# Fitting a nanobody to a DUF5615 protein

An exposed aspartate is comfortable in water, so a binder must offer it good partners to make up for the water it displaces. An aromatic ring, by contrast, tends to favor a snug nonpolar cover. This site on a DUF5615 domain-containing protein from Halobacteria posed both problems at once, mostly on loops.

Target sequence: MSTGLYCDESIWTPVADGLRRRGWTVHTAREEETLGDPDREQLRYAIENDWTPLMFDDDFLSLVEGDGLDHYGAIYVRQSGRKIGDVVKAVDSHLQDRADDDTSIHYL

Starting nanobody: QLQLVESGGGLVQAGGSMRLSCAASRNISKYAMGWHRQAPGKQRELVAKIRRGRPTYADSVKGRFTISRDNTKNTVYLQMNSLKVEDTAVYYCAAQFGLKPEIYWGQGTQVTVSS

In silico complex, binder last:
Amino acid sequence: MSTGLYCDESIWTPVADGLRRRGWTVHTAREEETLGDPDREQLRYAIENDWTPLMFDDDFLSLVEGDGLDHYGAIYVRQSGRKIGDVVKAVDSHLQDRADDDTSIHYL
Amino acid sequence: QLQLVESGGGLVQAGGSMRLSCAASRNISKYAMGWHRQAPGKQRELVAKIRRGRPTYADSVKGRFTISRDNTKNTVYLQMNSLKVEDTAVYYCAAQFGLKPEIYWGQGTQVTVSS
Repeated sequence: MSTGLYCDESIWTPVADGLRRRGWTVHTAREEETLGDPDREQLRYAIENDWTPLMFDDDFLSLVEGDGLDHYGAIYVRQSGRKIGDVVKAVDSHLQDRADDDTSIHYL
Repeated sequence: QLQLVESGGGLVQAGGSMRLSCAASRNISKYAMGWHRQAPGKQRELVAKIRRGRPTYADSVKGRFTISRDNTKNTVYLQMNSLKVEDTAVYYCAAQFGLKPEIYWGQGTQVTVSS
């Protein structure tokens, strides 16, 4: 049974680790061997695996917002001077509240 | 802790229909929900699930079984039509919270299809 977040290369390892410590399943571009692939291909890979993209990258966000790519939800997290723990808390709080049928893009 | 209680099982003749219910102890709107079954001597197998609002089915039950959910009643259903002897099993309700790996299970309800 496949589930989890897909973190592109813009997500720092401590953020991914913090989310794992809170019990979330996390997949990273390094672990999936997608590091260096075009952003569109990484997004397609995540969607095909039924994973939710977690991103800090505006280029990734533009692909999710502006293209006809079907997705089942995505999370954009701003990094504007935040501490790692605050980023983890924001994502964790969102995931705790997320309805199963929520396939929209969330900006945290 | 989320608790799940199945009901609606029993004895039914082949070709018949039966509806299983799964009552949850709390709101299930954040959970992916599913039904699994285990026949004697067999491994537990997925029958149907709703994840990200989309139902999916095992090949062996496609077109005969329908999963649905009513989040306002915290209940999940499995409508089973055109039942076969091979559908005889204990049926388990399952729930998974969002993107966490943990699965919550009910205690099961017996479905017996007689020829």

Nothing was measured at the bench: all structures and binding effects here were computed. A script chose the mutations, making each mutant from the running best, initially the starting nanobody. Numbering is sequential along each chain, not an antibody scheme, and mutations always refer to the binder.

## F97W and K100H

In the binder's CDR3, F97 lay against target W24 and Q96, and K100 against target G23 and W24. Mutating both reduced predicted binding. The mutant could not be placed reliably on the target. Tryptophan may have been too bulky, but the effects of the two mutations could not be separated.

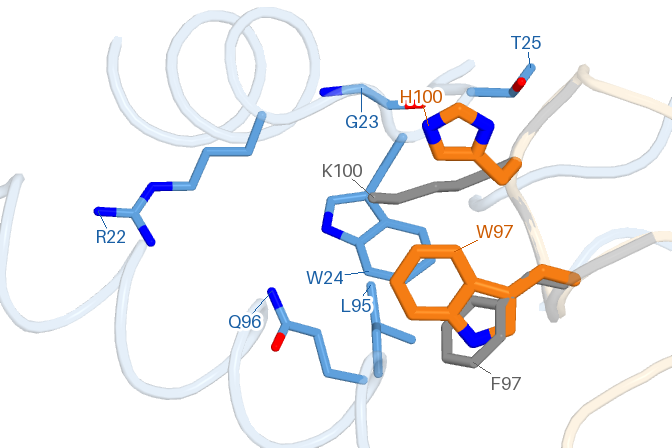
F97W and K100H near target G23, W24 and Q96, with old side chains gray, new ones orange and target residues blue. Throughout, dashed lines are the polar contacts of just the one model drawn; some don't hold up in repeat predictions, and the text doesn't count them.

## F97T

This time F97, the ring resting on target W24 and Q96, was changed alone. The mutation was predicted to be harmful. No dependable pose emerged, perhaps because a small, polar threonine could not cover the target's tryptophan.

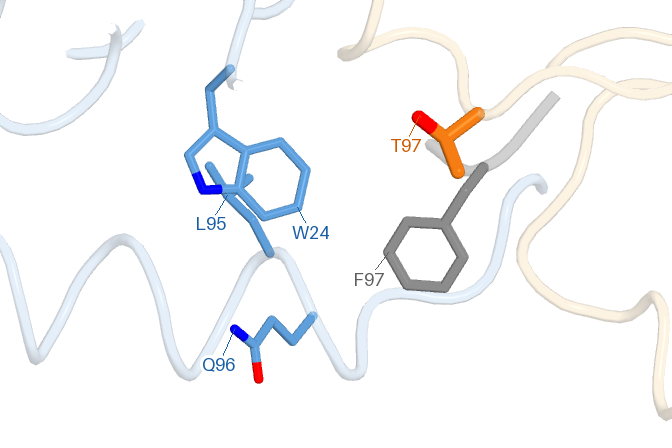
F97T beside target W24, L95 and Q96.

## K30Y

Binder K30, in CDR1, lay against target D97, formed a salt bridge with it, and hydrogen-bonded to the backbone of target Q96. The tyrosine mutant underperformed in silico. Its placement was uncertain, but removing the positive charge opposite an aspartate was a likely cost.

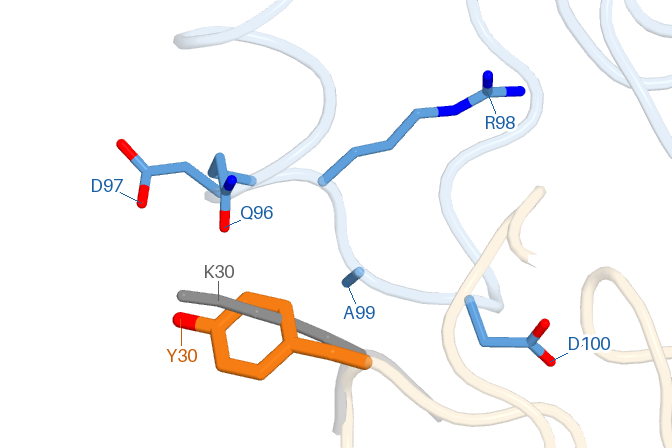
K30Y beside target Q96, D97 and R98.

## Y31F

Y31 in the binder's CDR1 only grazed target D100. With phenylalanine there, predicted binding was essentially unchanged, and the mutation was not kept. F31 made the same marginal contact, suggesting that the hydroxyl contributed little.

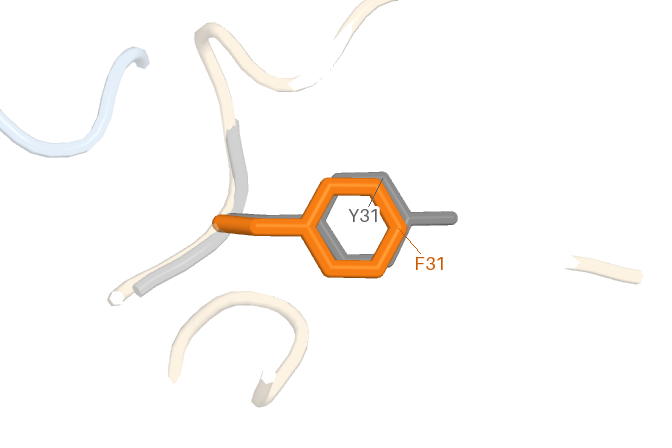
Y31F, with no target residue near enough to be drawn.

## G53A and P101G

Binder G53, in CDR2, hydrogen-bonded through its backbone to target D100, while P101 in CDR3 just brushed target G23 and T25. Together, the mutations were predicted to be very harmful. No convincing complex resulted. An added methyl might have crowded the CDR2 turn, or losing proline might have loosened CDR3.

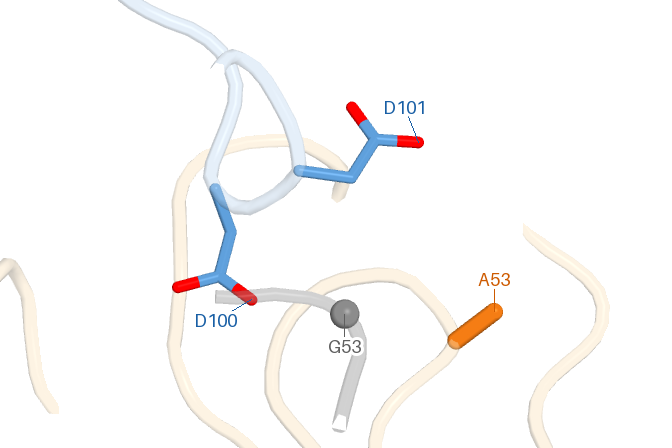
G53A, laid onto the earlier design's pose, near target D100 and D101.

## A32R and R54L

A32 in the binder's CDR1 scarcely reached target D100, whereas R54 in CDR2 leaned on target Y72 and hydrogen-bonded to it. Predicted binding was greatly reduced. With no trustworthy pose to inspect, both arginine's bulk at 32 and the loss of a polar partner at 54 were plausible causes.

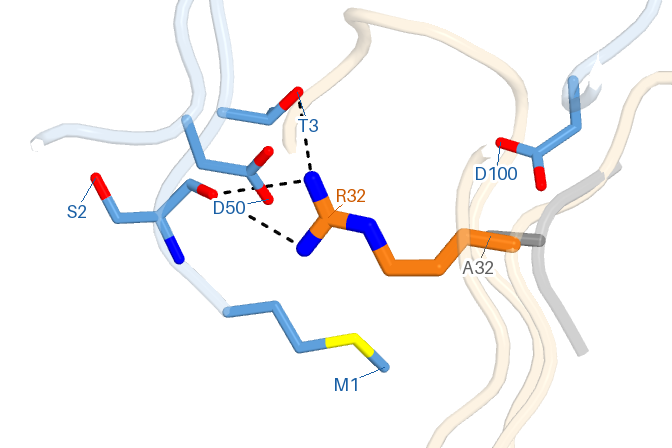
A32R near target T3, D50 and D100.

## K30Y and R52K

Binder K30 paired with target D97. R52, in CDR2, formed a salt bridge with target D50, hydrogen-bonded to target T52 and D100 and the backbones of D50 and Y72, and sat near the target's positive R98. This mutant underperformed badly in silico. Its pose was unresolved. Since it fell further than K30Y alone, lysine probably added a cost, keeping arginine's charge without its spread of hydrogen-bond donors.

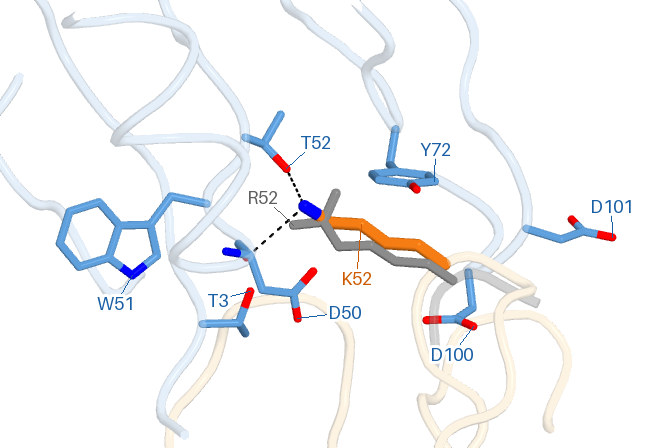
R52K among target D50, T52, Y72 and D100.

## R51Y

Binder R51, in CDR2, rested against target D50. Tyrosine in its place was predicted to be harmful. Y51 touched target T3 and D50, and its neighbors rearranged: binder K49 gained a salt bridge to D50, while binder R52 lost its hold on that residue. New hydrogen bonds appeared elsewhere too, so the contacts did not clearly explain the loss.

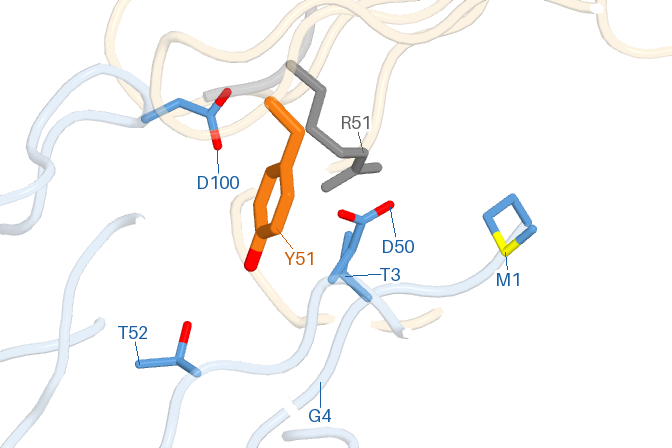
R51Y near target T3, D50 and T52.

## F97L

Leucine replaced the binder ring that covered target W24 and Q96. Predicted binding was sharply reduced. The mutant had no reliable pose. Hydrophobicity alone was apparently insufficient, pointing to phenylalanine's flat shape, though why leucine fared worse than threonine remained unexplained.

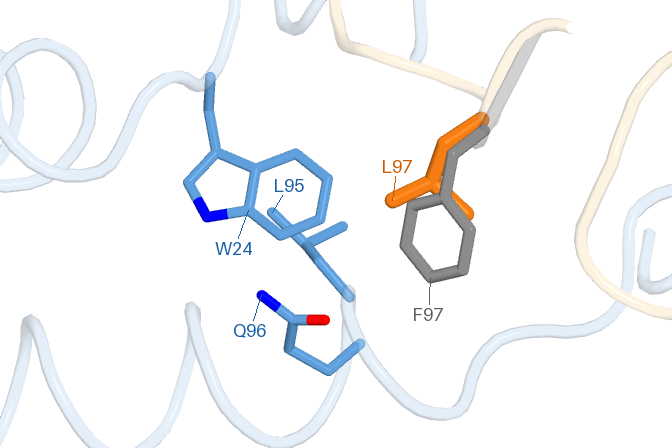
F97L beside target W24, L95 and Q96.

## Y31Q

Binder Y31, with its glancing contact to target D100, became glutamine. The change was predicted to be very harmful. No binding geometry could be assigned with confidence, and so faint a contact hardly explained the drop. Because phenylalanine had been tolerated, the ring may have supported the nanobody's own loops.

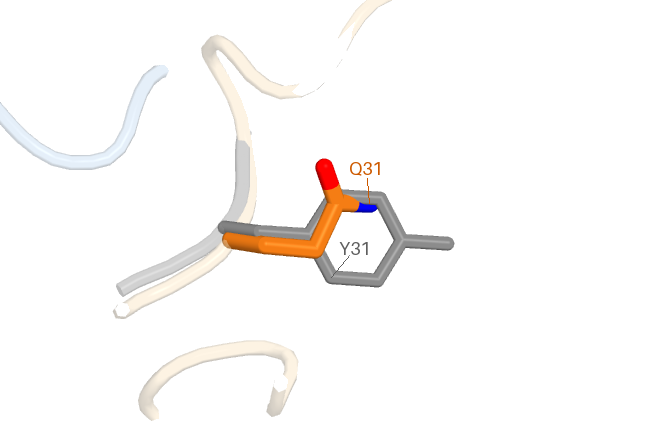
Y31Q, with no target residue within drawing range.

## A32R

Binder A32, on the fringe of target D100, was now mutated alone. The mutant underperformed by a wide margin in silico. It again lacked a credible pose, so A32R did not need R54L to do damage. There was probably too little room for arginine, however attractive the nearby acids.

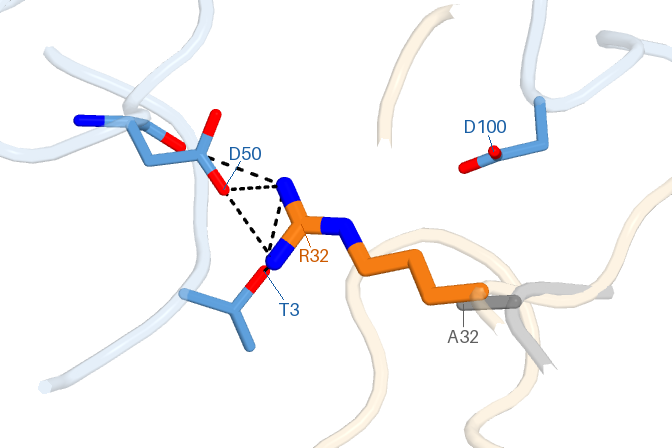
A32R alongside target T3, D50 and D100.

## R52H

Binder R52 linked target D50, T52, Y72 and D100 while lying close to the like charge of target R98. Histidine greatly improved predicted binding, and this mutant became the running best.

H52 retained only the packing against target Y72 and the backbone hydrogen bond to target D100. The salt bridge was gone, but so was the close approach of two positive charges. A mostly neutral ring may have relieved that repulsion and been cheaper to remove from water, advantages lysine would not have offered.

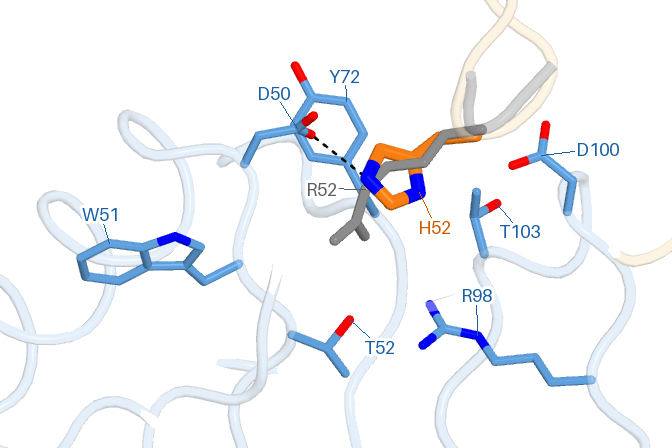
R52H among target D50, Y72, R98 and D100.

## Y31N and K100E

With H52 carried forward, mutations were made at binder Y31, which skimmed target D100, and K100, which lay against target G23 and W24. Predicted binding was strongly reduced. The pose became uncertain. Losing the ring at 31 echoed Y31Q, though adding a negative charge against an acidic target could also have contributed.

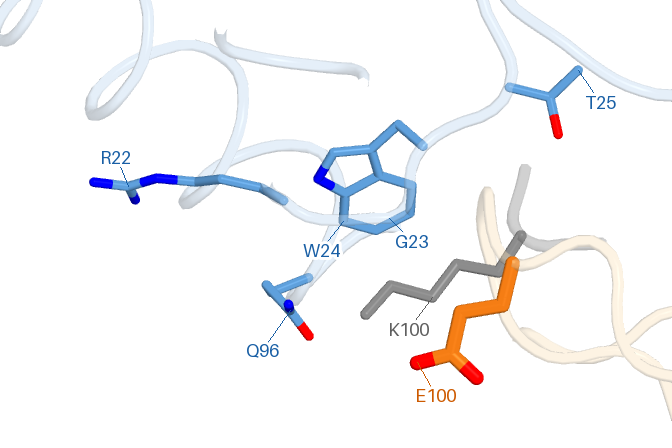
K100E, laid onto the earlier design's pose, near target R22, G23 and W24.

## H52Y and K100S

Binder H52 contacted target Y72 and D100, and K100 still touched target G23 and W24. The double mutant outperformed the running best in silico and took its place.

Y52 nestled against target D50, Y72 and R98, hydrogen-bonded to target T52 and the D50 backbone, and added a backbone-to-backbone bond with target D100. S100 touched only target W24. Elsewhere, binder R54 gained a salt bridge to target D50, and binder R51 stopped packing against target T3. Tyrosine plausibly restored arginine's reach without its charge, but neither mutation was tested alone.

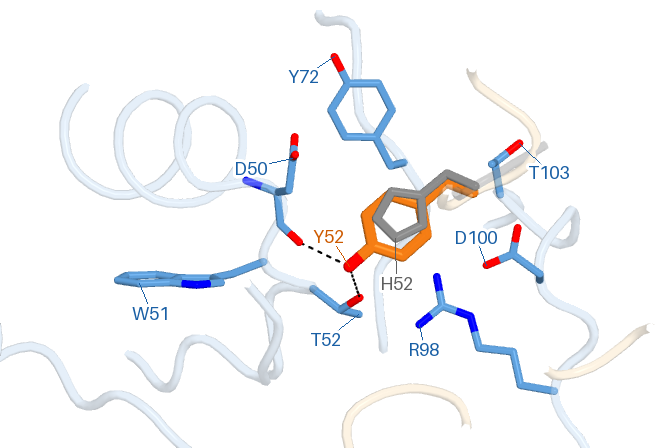
H52Y among target D50, T52, Y72, R98 and D100.

## F97R and S100R

In the binder now carrying Y52 and S100, F97 covered target W24 and Q96, and S100 also touched that tryptophan. The two arginines were predicted to be harmful.

R97 hydrogen-bonded to the backbone of target Q96 but lost the ring's packing. R100 lay against target G23 and W24 and bonded to the backbones of target R22 and G23. Farther off, binder K30 lost its salt bridge, and Y52 let go of target T52 and R98. The new hydrogen bonds seemingly could not repay those losses.

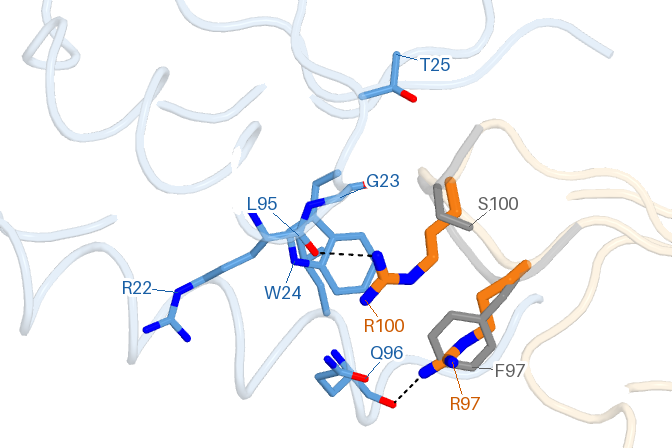
F97R and S100R near target R22, G23, W24 and Q96.

## K30H and R51N

Binder K30 engaged target Q96, D97 and R98, while R51 by now hydrogen-bonded to target T3 and the backbone of S2. Replacing both greatly reduced predicted binding. No well-supported pose remained. The shorter, largely neutral side chains may have fallen short of their partners, though the blame could not be divided.

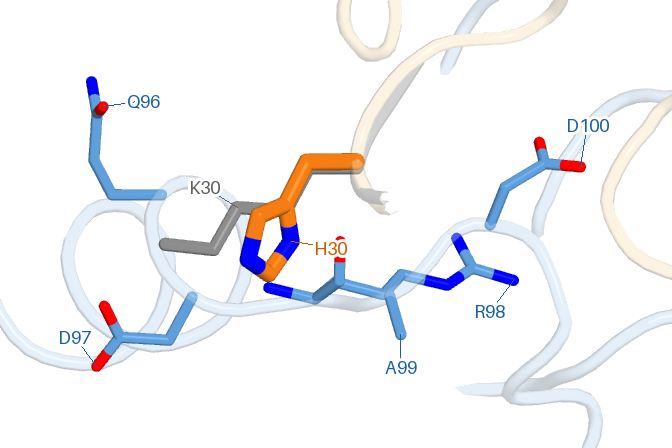
K30H, laid onto the earlier design's pose, near target Q96, D97 and R98.

## The resulting design: R52Y and K100S

The overall best carried R52Y and K100S, and it far outperformed the starting nanobody in silico, with a confidently modelled interface.

Final sequence: QLQLVESGGGLVQAGGSMRLSCAASRNISKYAMGWHRQAPGKQRELVAKIRYGRPTYADSVKGRFTISRDNTKNTVYLQMNSLKVEDTAVYYCAAQFGLSPEIYWGQGTQVTVSS

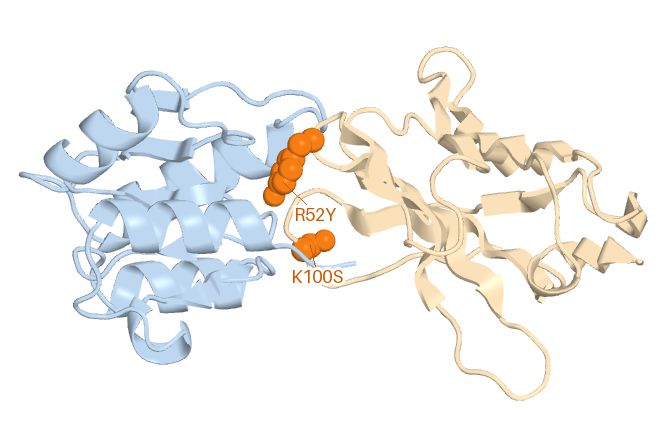
The whole final complex, with the target pale blue, the binder pale orange, and the R52Y and K100S side chains as orange spheres.

## What this target wants from a binder

The predictions favored a neutral aromatic side chain capable of hydrogen bonding at binder position 52, between target D50, Y72 and R98. They favored phenylalanine at 97 against target W24, and lysine at 30 opposite target D97. At the interface's edge, they preferred a ring at 31 and alanine over arginine at 32. Serine at 100 was compatible with the best design, although its own contribution was unknown.

Other parts of the modelled interface were never tested in isolation. Binder L99 packed among target G4, L5, W24 and L95 and paired its backbone with target T25. Binder K49 and R54 formed salt bridges with target D50, while binder R69 and the backbones of S29 and G53 held target D100.

The predictions argued against stripping the rings from binder positions 31 and 97, crowding position 32, or adding positive charge simply because the target is acidic. They favored such charge where it met an aspartate, and a neutral ring where position 52 approached target R98.